Target, DDB1 and CUL4 associated factor 7: TMSLHGKRKEIYKYEAPWTVYAMNWSVRPDKRFRLALGSFVEEYNNKVVILDVRVPCTPVARLNNHRACVNGIAWAPHSSCHICTAADDHQALIWDIQQMPRAIEDPILAYTAEGEINNVQWASTQPDWIAICYNNCLEILRV

Starting design, a 76-residue minibinder: SKEAAYKAKMHRKLIIKLNQLRAQYALTLTDAQRGEINKYLALLEGNSADEFSKEELEEILRATLQIQMEQQIKAQ

The two are predicted to dock like this:
């Protein structure tokens, strides 16, 4: 194959200042470039950052408030501006990110489970409902 | 120690994440990706957290996230 027709492999790198444990892409066709990353730090303050992967050097939003490792991230399928984060602090938090890049201070909804939330899903076919798992329990929450 | 606590938590979290990844993408994982997941699960389940360095556990995490990213891009 002639070199002038060679394909380029593009590699973009973002280095978080903490260990990334949770990751999820935006589910919406109109918002295909948003990626959320959740932290795993031993210390109290854990967070989620939102990146635009076309320009990944600086996060477009930071979602604070989790008090332990972030285990799950679920993007709302019905809204371009809602995201759920779930963590070892027993909390599932729903955030409105419409104000990006303005600081987002607080979640709009918080649910405290009876254990560390290991998984969260926001179904595209059931957009009013979020599923979370902790211990041996499944809870389905109307949001 | 703090490092020992960190490793114990990461070890547990990796087993959870690898099992979730395998279940979620059971139908779309390549043989190579499935083999890599199964290899890491065997290593983690066969050894205590103290038998890994912090760096080894973080390397497994990076590999796990890479598989997840590949699957999520494929789904889009």
């Amino acid at each position: 194959t002639m070199s002038l027709h060679g394909k380029r492999k593009e590699i973009y790198k973002y280095e978080a200042p903490w260990t990334v444990y949770a990751m999820n892409w935006s589910v919406r066709p109109d918002k295909r470039f948003r990626l959320a990353l959740g932290s795993f730090v031993e210390e109290y303050n854990n967070k989620v950052v939102i990146l635009d992967v076309r320009v990944p050097c600086t996060p477009v939003a930071r979602l604070n408030n989790h008090r332990a490792c972030v285990n799950g991230i679920a993007w709302a399928p019905h809204s371009s501006c809602h995201i759920c984060t779930a963590a070892d602090d027993h909390q599932a938090l729903i955030w409105d990110i419409q104000q990006m890049p303005r600081a987002i201070e607080d979640p709009i909804l918080a649910y405290t489970a009876e254990g560390e939330i290991n998984n969260v899903q926001w179904a595209s076919t059931q957009p009013d409902w979020i599923a979370i798992c902790y211990n041996n329990c499944l809870e389905i929450l109307r949001v | 120690s703090k490092e020992a606590a960190y490793k114990a938590k990461m070890h547990r979290k990796l087993i959870i994440k690898l099992n979730q990844l395998r279940a979620q993408y059971a139908l779309t994982l390549t043989d190579a990706q499935r083999g890599e997941i199964n290899k890491y699960l065997a290593l983690l389940e066969g050894n205590s957290a103290d038998e890994f360095s912090k760096e080894e556990l973080e390397e497994i995490l990076r590999a796990t996230l890479q598989i997840q990213m590949e699957q999520q891009i494929k789904a889009q």

The binder meets the site with two helices. Helix 1 lies against the target's aromatic Tyr21 and Phe40 and acidic Glu42, Asp88 and Glu116. Helix 3 follows the target segment from Val20 to Trp25, mostly a strand, using both its side chains and its backbone.

All structures are computer models, and the effects on binding are predicted from them rather than measured. Below, residues belong to the binder unless marked as the target's.

## Mutant 1: position 13

Compared with the starting design, the p.Lys13Arg mutant is predicted to bind about equally well. Lys13, on helix 1, touches target Tyr21, hydrogen-bonds to target Asn71 and pairs with target Asp88. Arginine keeps these contacts and adds target Phe40, Glu116 and Asn118, to no evident benefit. Lysine stays.

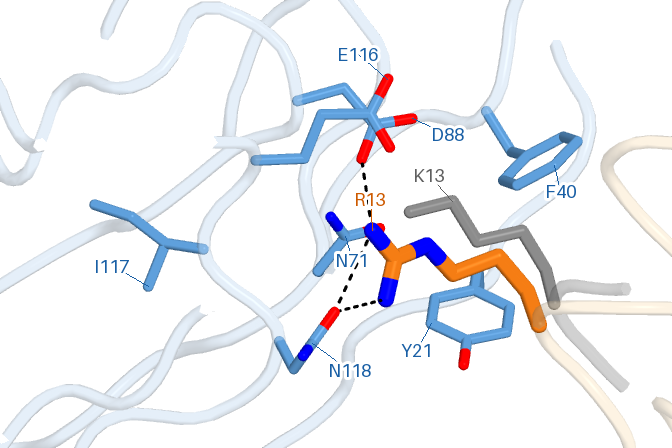
The p.Lys13Arg edit, with the old side chain gray, the new one orange, and target residues including Tyr21, Asp88 and Glu116 blue. The close-ups each come from a single predicted structure, whose polar contacts are dashed; the description keeps to bonds found in a majority of the models.

## Mutant 2: positions 58 and 61

Applied to the starting design, p.Glu58Leu and p.Leu61Asn are predicted to favor binding. On helix 3, residue 58 only grazes target Thr19 either way, while Asn61 trades packing against target Tyr21 for a hydrogen bond to the target's Val20 backbone. That bond may explain the gain, though neither edit is tested alone. Both are carried forward.

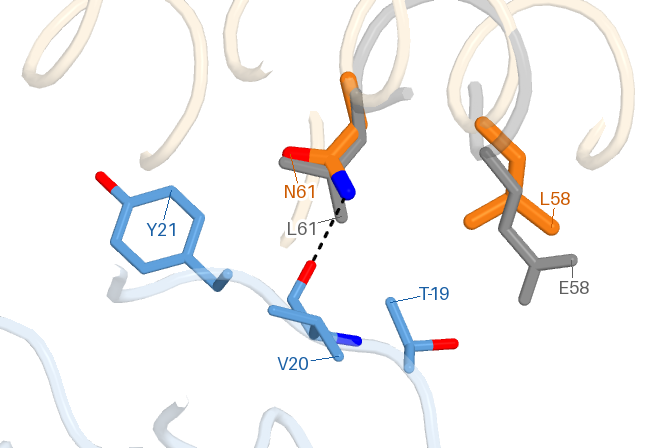
The p.Glu58Leu and p.Leu61Asn edits beside target Thr19, Val20 and Tyr21.

## Mutant 3: position 72

The p.Gln72Thr edit leads to a predicted affinity loss against the best design so far. Gln72, on helix 3, hydrogen-bonds to target Asn24 and the target's Trp25 backbone. Threonine, probably too short to reach as far, retains only packing against that tryptophan and is dropped.

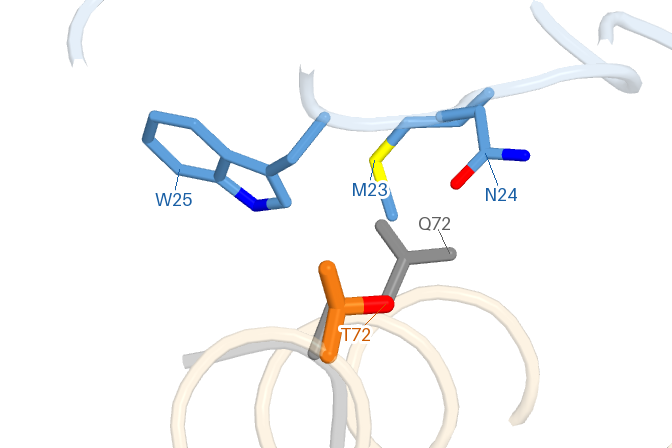
The p.Gln72Thr edit beside target Met23, Asn24 and Trp25.

## Mutant 4: positions 14, 73 and 76

For p.Leu14Met, p.Ile73Asp and p.Gln76Val, the predicted outcome is a large loss of affinity. Residue 14 stays marginal to target Tyr21, and terminal residue 76 loses its faint contacts. Asp73 gives up isoleucine's packing on target Trp25. Placing a charge by that ring is a plausible cause, but is not isolated here. None is kept.

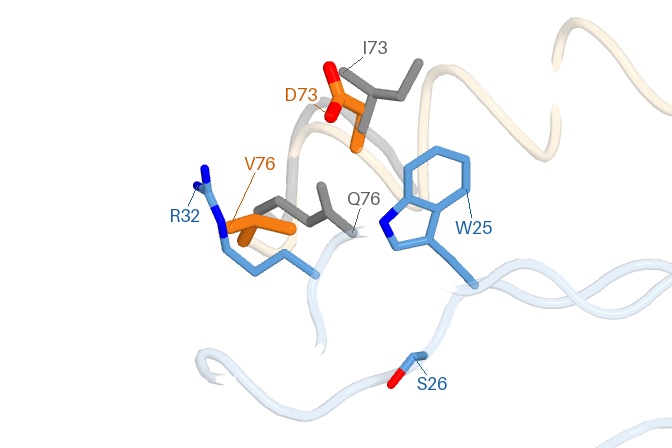
The p.Ile73Asp and p.Gln76Val edits with target Trp25, Ser26 and Arg32.

## Mutant 5: positions 16 and 65

The mutant with p.Ile16Val and p.Leu65Met is expected to bind far more weakly than the best design so far. The smaller Val16 nearly loses target Asn118, while Met65 keeps target Val20 and adds target Met23. These modest shifts do not explain so large a drop. Both edits are discarded.

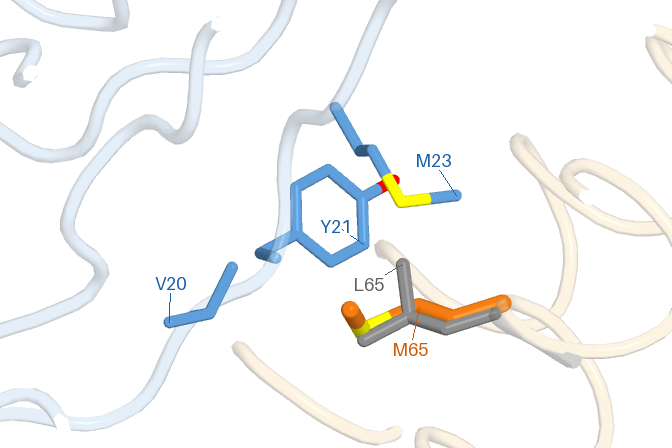
The p.Leu65Met edit beside target Val20, Tyr21 and Met23.

## Mutant 6: positions 9, 13 and 58

Together, p.Lys9Ala, p.Lys13Leu and p.Leu58Val strongly disfavor modelled binding and are set aside. The mutant cannot be placed reliably, so its contacts are unknown. Both lysines form salt bridges with target Asp88 in the parent, and removing them together may leave that acid without a partner.

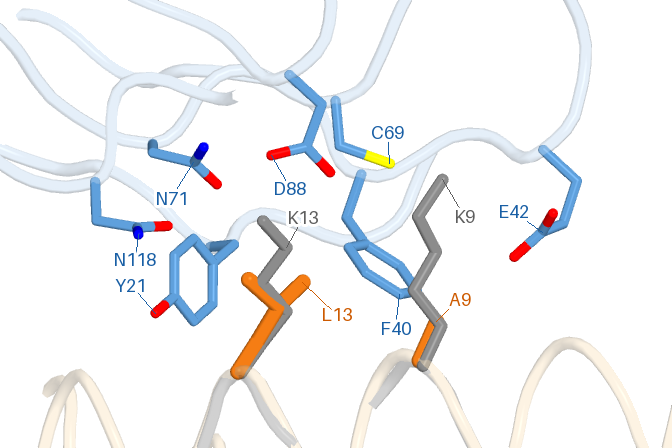
The p.Lys9Ala and p.Lys13Leu edits, overlaid on the earlier pose, with target Tyr21, Phe40 and Asp88.

## Mutant 7: position 13

The p.Lys13Tyr edit brings a large predicted affinity loss and is not kept. No dependable binding geometry emerges. A rigid ring may fit poorly where flexible lysine reaches among target Tyr21, Asn71 and Asp88.

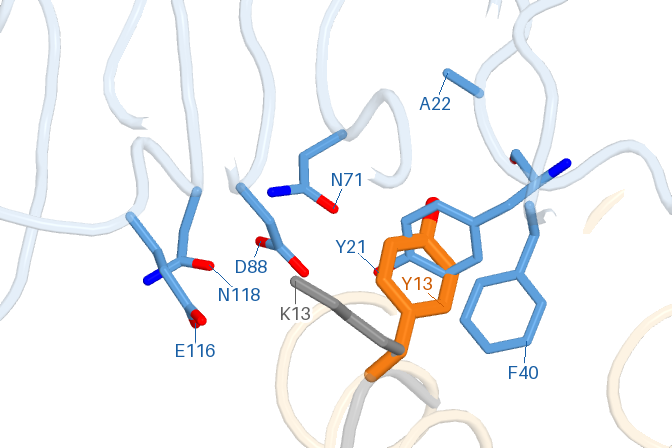
The p.Lys13Tyr edit, overlaid on the earlier pose, with target Tyr21, Phe40 and Asn71.

## Mutant 8: positions 9, 13 and 24

For p.Lys9Val, p.Lys13Arg and p.Gln24Leu, the prediction is a steep loss of affinity, with the binder's placement uncertain. Arg13 alone is tolerated in the starting design, and Gln24 only brushes target Gln121. Suspicion therefore falls on losing Lys9, which lies against target Phe40 and pairs with target Asp88. The edits are dropped.

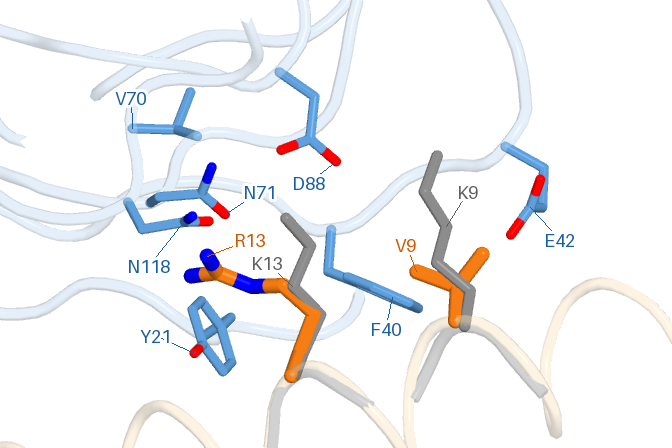
The p.Lys9Val and p.Lys13Arg edits, overlaid on the earlier pose, with target Phe40, Glu42 and Asp88.

## Mutant 9: positions 38 and 72

With p.Asn38Asp and p.Gln72Met, the mutant is predicted to bind about as well as the best design so far. Residue 38 makes no lasting contact. Met72 loses glutamine's hydrogen bonds but lies along target Met23, Asn24 and Trp25, while Leu65 and Met69 gain packing. Nonpolar contact appears to compensate. Neither edit is adopted here.

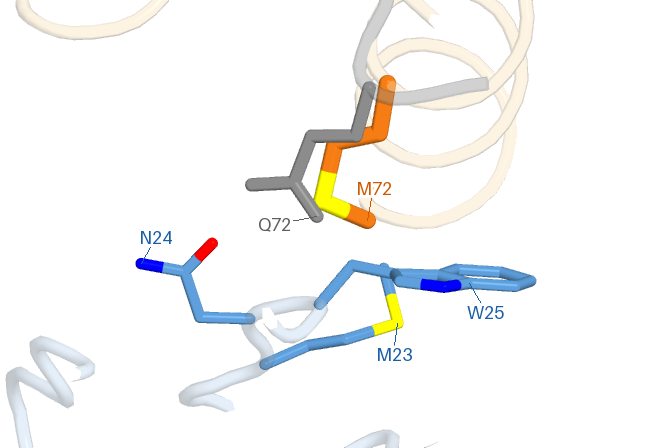
The p.Gln72Met edit beside target Met23, Asn24 and Trp25.

## Mutant 10: position 38

Applied alone, p.Asn38Asp is roughly neutral for computed binding. Neither side chain engages the target from this helix 2 position, which probably explains why the added charge matters little. Asn38 stays.

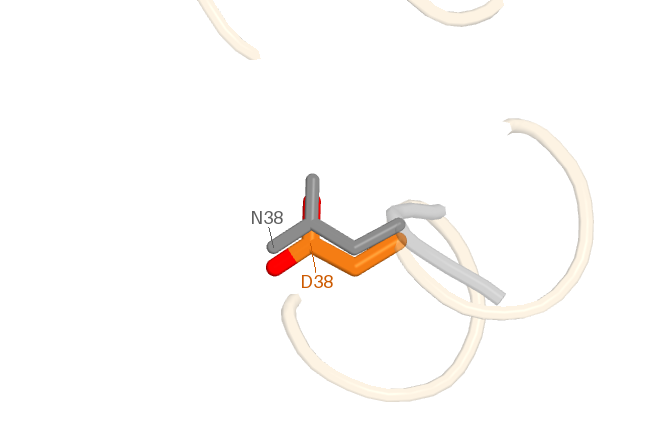
The p.Asn38Asp edit, with no target residue near enough to draw.

## Mutant 11: positions 16, 72 and 76

Combining p.Ile16Phe, p.Gln72Asn and p.Gln76Ile gives a predicted affinity loss. Residue 16 shifts from target Asn118 to target Asn119, Gln20 loses its bond to the target backbone, and Ile76 finds no stable contact. Like threonine, Asn72 loses both of glutamine's hydrogen bonds, again suggesting inadequate reach, though the other edits may contribute. None is retained.

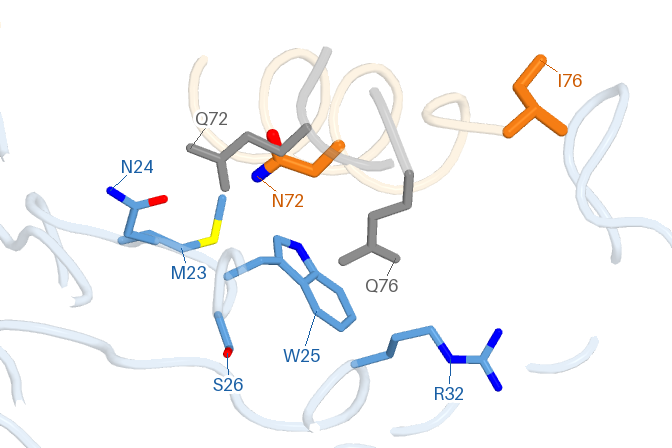
The p.Gln72Asn and p.Gln76Ile edits with target Asn24, Trp25 and Arg32.

## Mutant 12: position 76

For p.Gln76Val, the predicted outcome is essentially unchanged affinity, and Gln76 stays. Valine rests on target Arg32, which glutamine only skims along with target Trp25 and Ser26. This tolerance suggests that mutant 4 suffers from its other edits, most plausibly p.Ile73Asp.

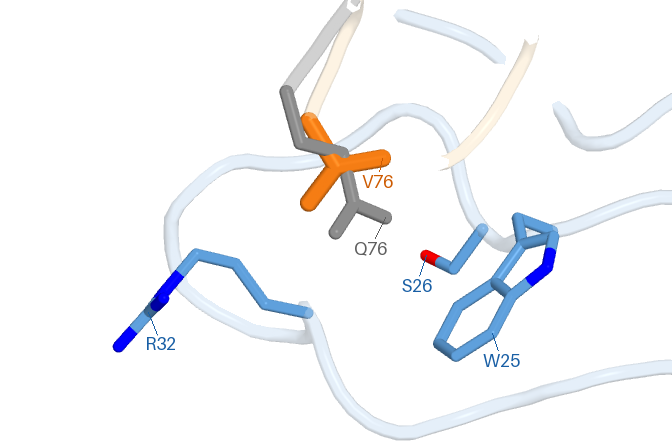
The p.Gln76Val edit beside target Trp25, Ser26 and Arg32.

## Mutant 13: positions 13 and 16

The mutant carrying p.Lys13Ile and p.Ile16Ser is expected to bind much more weakly than the best design so far, and yields no trustworthy pose. Branched isoleucine may suit the space by target Tyr21 poorly, and serine offers little to pack against target Asn118. The effects cannot be separated, and both edits are dropped.

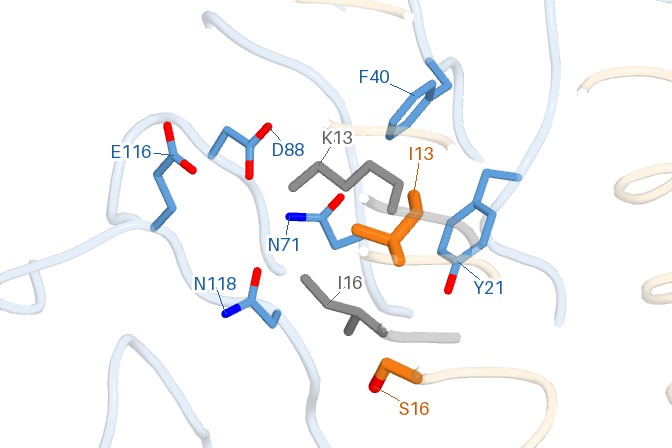
The p.Lys13Ile and p.Ile16Ser edits with target Tyr21, Asp88 and Asn118.

## Mutant 14: position 13

Applied to the best design so far, p.Lys13Met favors predicted binding and is carried forward. Methionine gives up the salt bridge to target Asp88 and the hydrogen bond to target Asn71. It keeps the backbone hydrogen bond with target Tyr21 and packs against target Tyr21, Phe40, Asn71 and Asn118. A long, flexible chain thus seems to matter more here than charge.

Nearby, Tyr6 moves its hydrogen bond from target Thr19 to the target's Phe40 backbone, Lys9 adds packing on target Asp88, and Gln20 loses its bond to target Asn118.

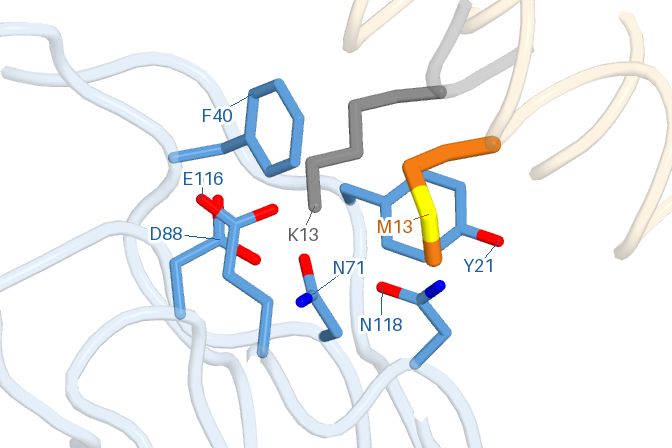
The p.Lys13Met edit among target Tyr21, Phe40, Asn71 and Asn118.

## Mutant 15: positions 9, 17 and 65

The edits p.Lys9Trp, p.Lys17Leu and p.Leu65Ile produce a large predicted affinity loss, without a reliable model of the complex. Tryptophan cannot reproduce Lys9's salt bridges to target Asp88 and Glu116, nor can leucine's side chain replace Lys17's bond to the target's Tyr21 backbone. Ile65 may also disturb packing on target Val20 and Met23. Any could contribute, and none is kept.

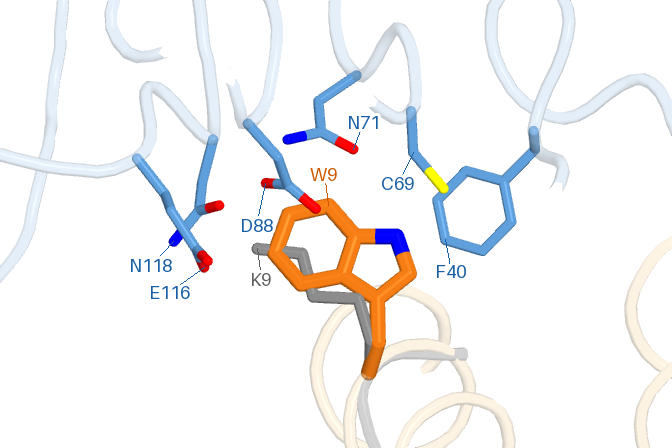
The p.Lys9Trp edit, overlaid on the earlier pose, with target Phe40, Asp88 and Glu116.

## Mutant 16: positions 3, 12 and 72

For p.Glu3His, p.Arg12Met and p.Gln72Met, the predicted outcome is a gain of affinity. Early in helix 1, His3 packs against and hydrogen-bonds to target Glu42, which the like-charged Glu3 hardly reaches. Met12 grazes target Asn118, replacing an arginine that by now has no stable contact. Met72 again exchanges hydrogen bonds for packing. Since that exchange appears neutral in mutant 9, His3 is a plausible but unproven source of the gain. All three are carried forward.

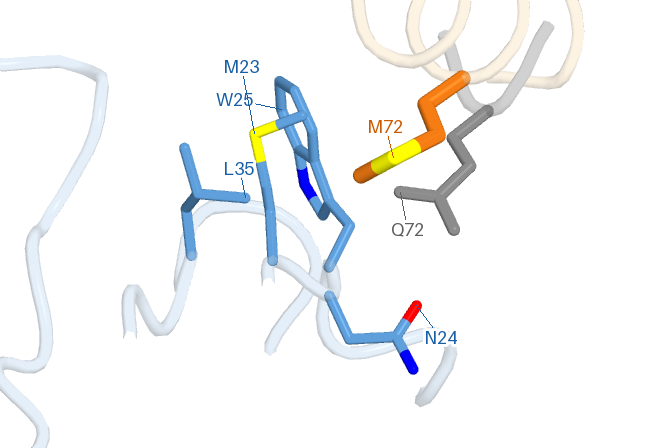
The p.Gln72Met edit with target Met23, Asn24, Trp25 and Leu35.

## Mutant 17: positions 6, 16 and 65

With p.Tyr6Asp, p.Ile16Met and p.Leu65Val, the mutant is predicted to bind far more weakly than the best design so far, and its pose is unresolved. Asp6 removes a ring that covers target Phe40, Val41, Glu42 and Cys69, and may repel that glutamate. Val65 shortens a packing side chain, whereas Ile16 has no persistent contact left to lose. No single cause is established, and the edits are discarded.

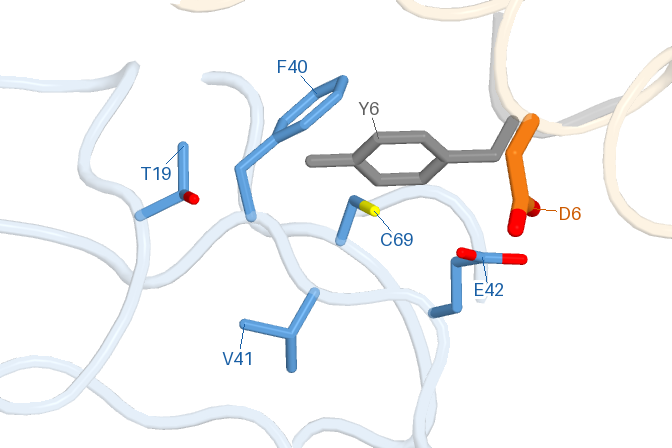
The p.Tyr6Asp edit, overlaid on the earlier pose, with target Phe40, Val41, Glu42 and Cys69.

## The resulting design

Mutant 16 is the best overall, with a confidently modelled interface and far better predicted binding than the start. It carries p.Glu3His, p.Arg12Met, p.Lys13Met, p.Glu58Leu, p.Leu61Asn and p.Gln72Met.

Final sequence: SKHAAYKAKMHMMLIIKLNQLRAQYALTLTDAQRGEINKYLALLEGNSADEFSKEELLEINRATLQIQMEQMIKAQ

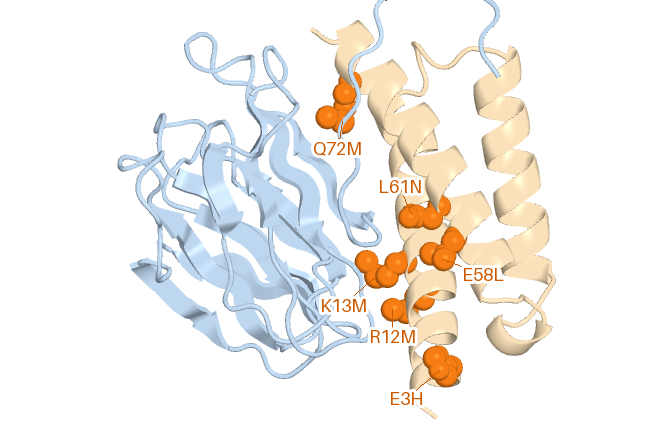
The whole final complex, with the target pale blue, the binder pale orange, and side chains that differ from the start as orange spheres.

On helix 1, the predictions favor Tyr6 against target Phe40, Lys9 between target Asp88 and Glu116, and Lys17 bonded to the target's Tyr21 backbone, with His3 available to target Glu42. These preferences rest on contacts and combined edits. Single edits give firmer evidence at position 13, which prefers a long, flexible side chain, with methionine ahead of lysine or arginine.

On helix 3, they favor Asn61 and the unvaried Gln68 bonding to the target backbone, amid nonpolar Leu58, Leu65, Met69 and Ile73 along target Thr19 to Trp25. Position 72 appears to need the reach of glutamine or methionine. Elsewhere, positions 38 and 76 tolerate the single edits tried.

The predictions argue against tyrosine at 13 and short side chains at 72. Less certainly, they also disfavor branched aliphatic residues at 13, acids at 6 or 73, and replacement of Lys9 or Leu65.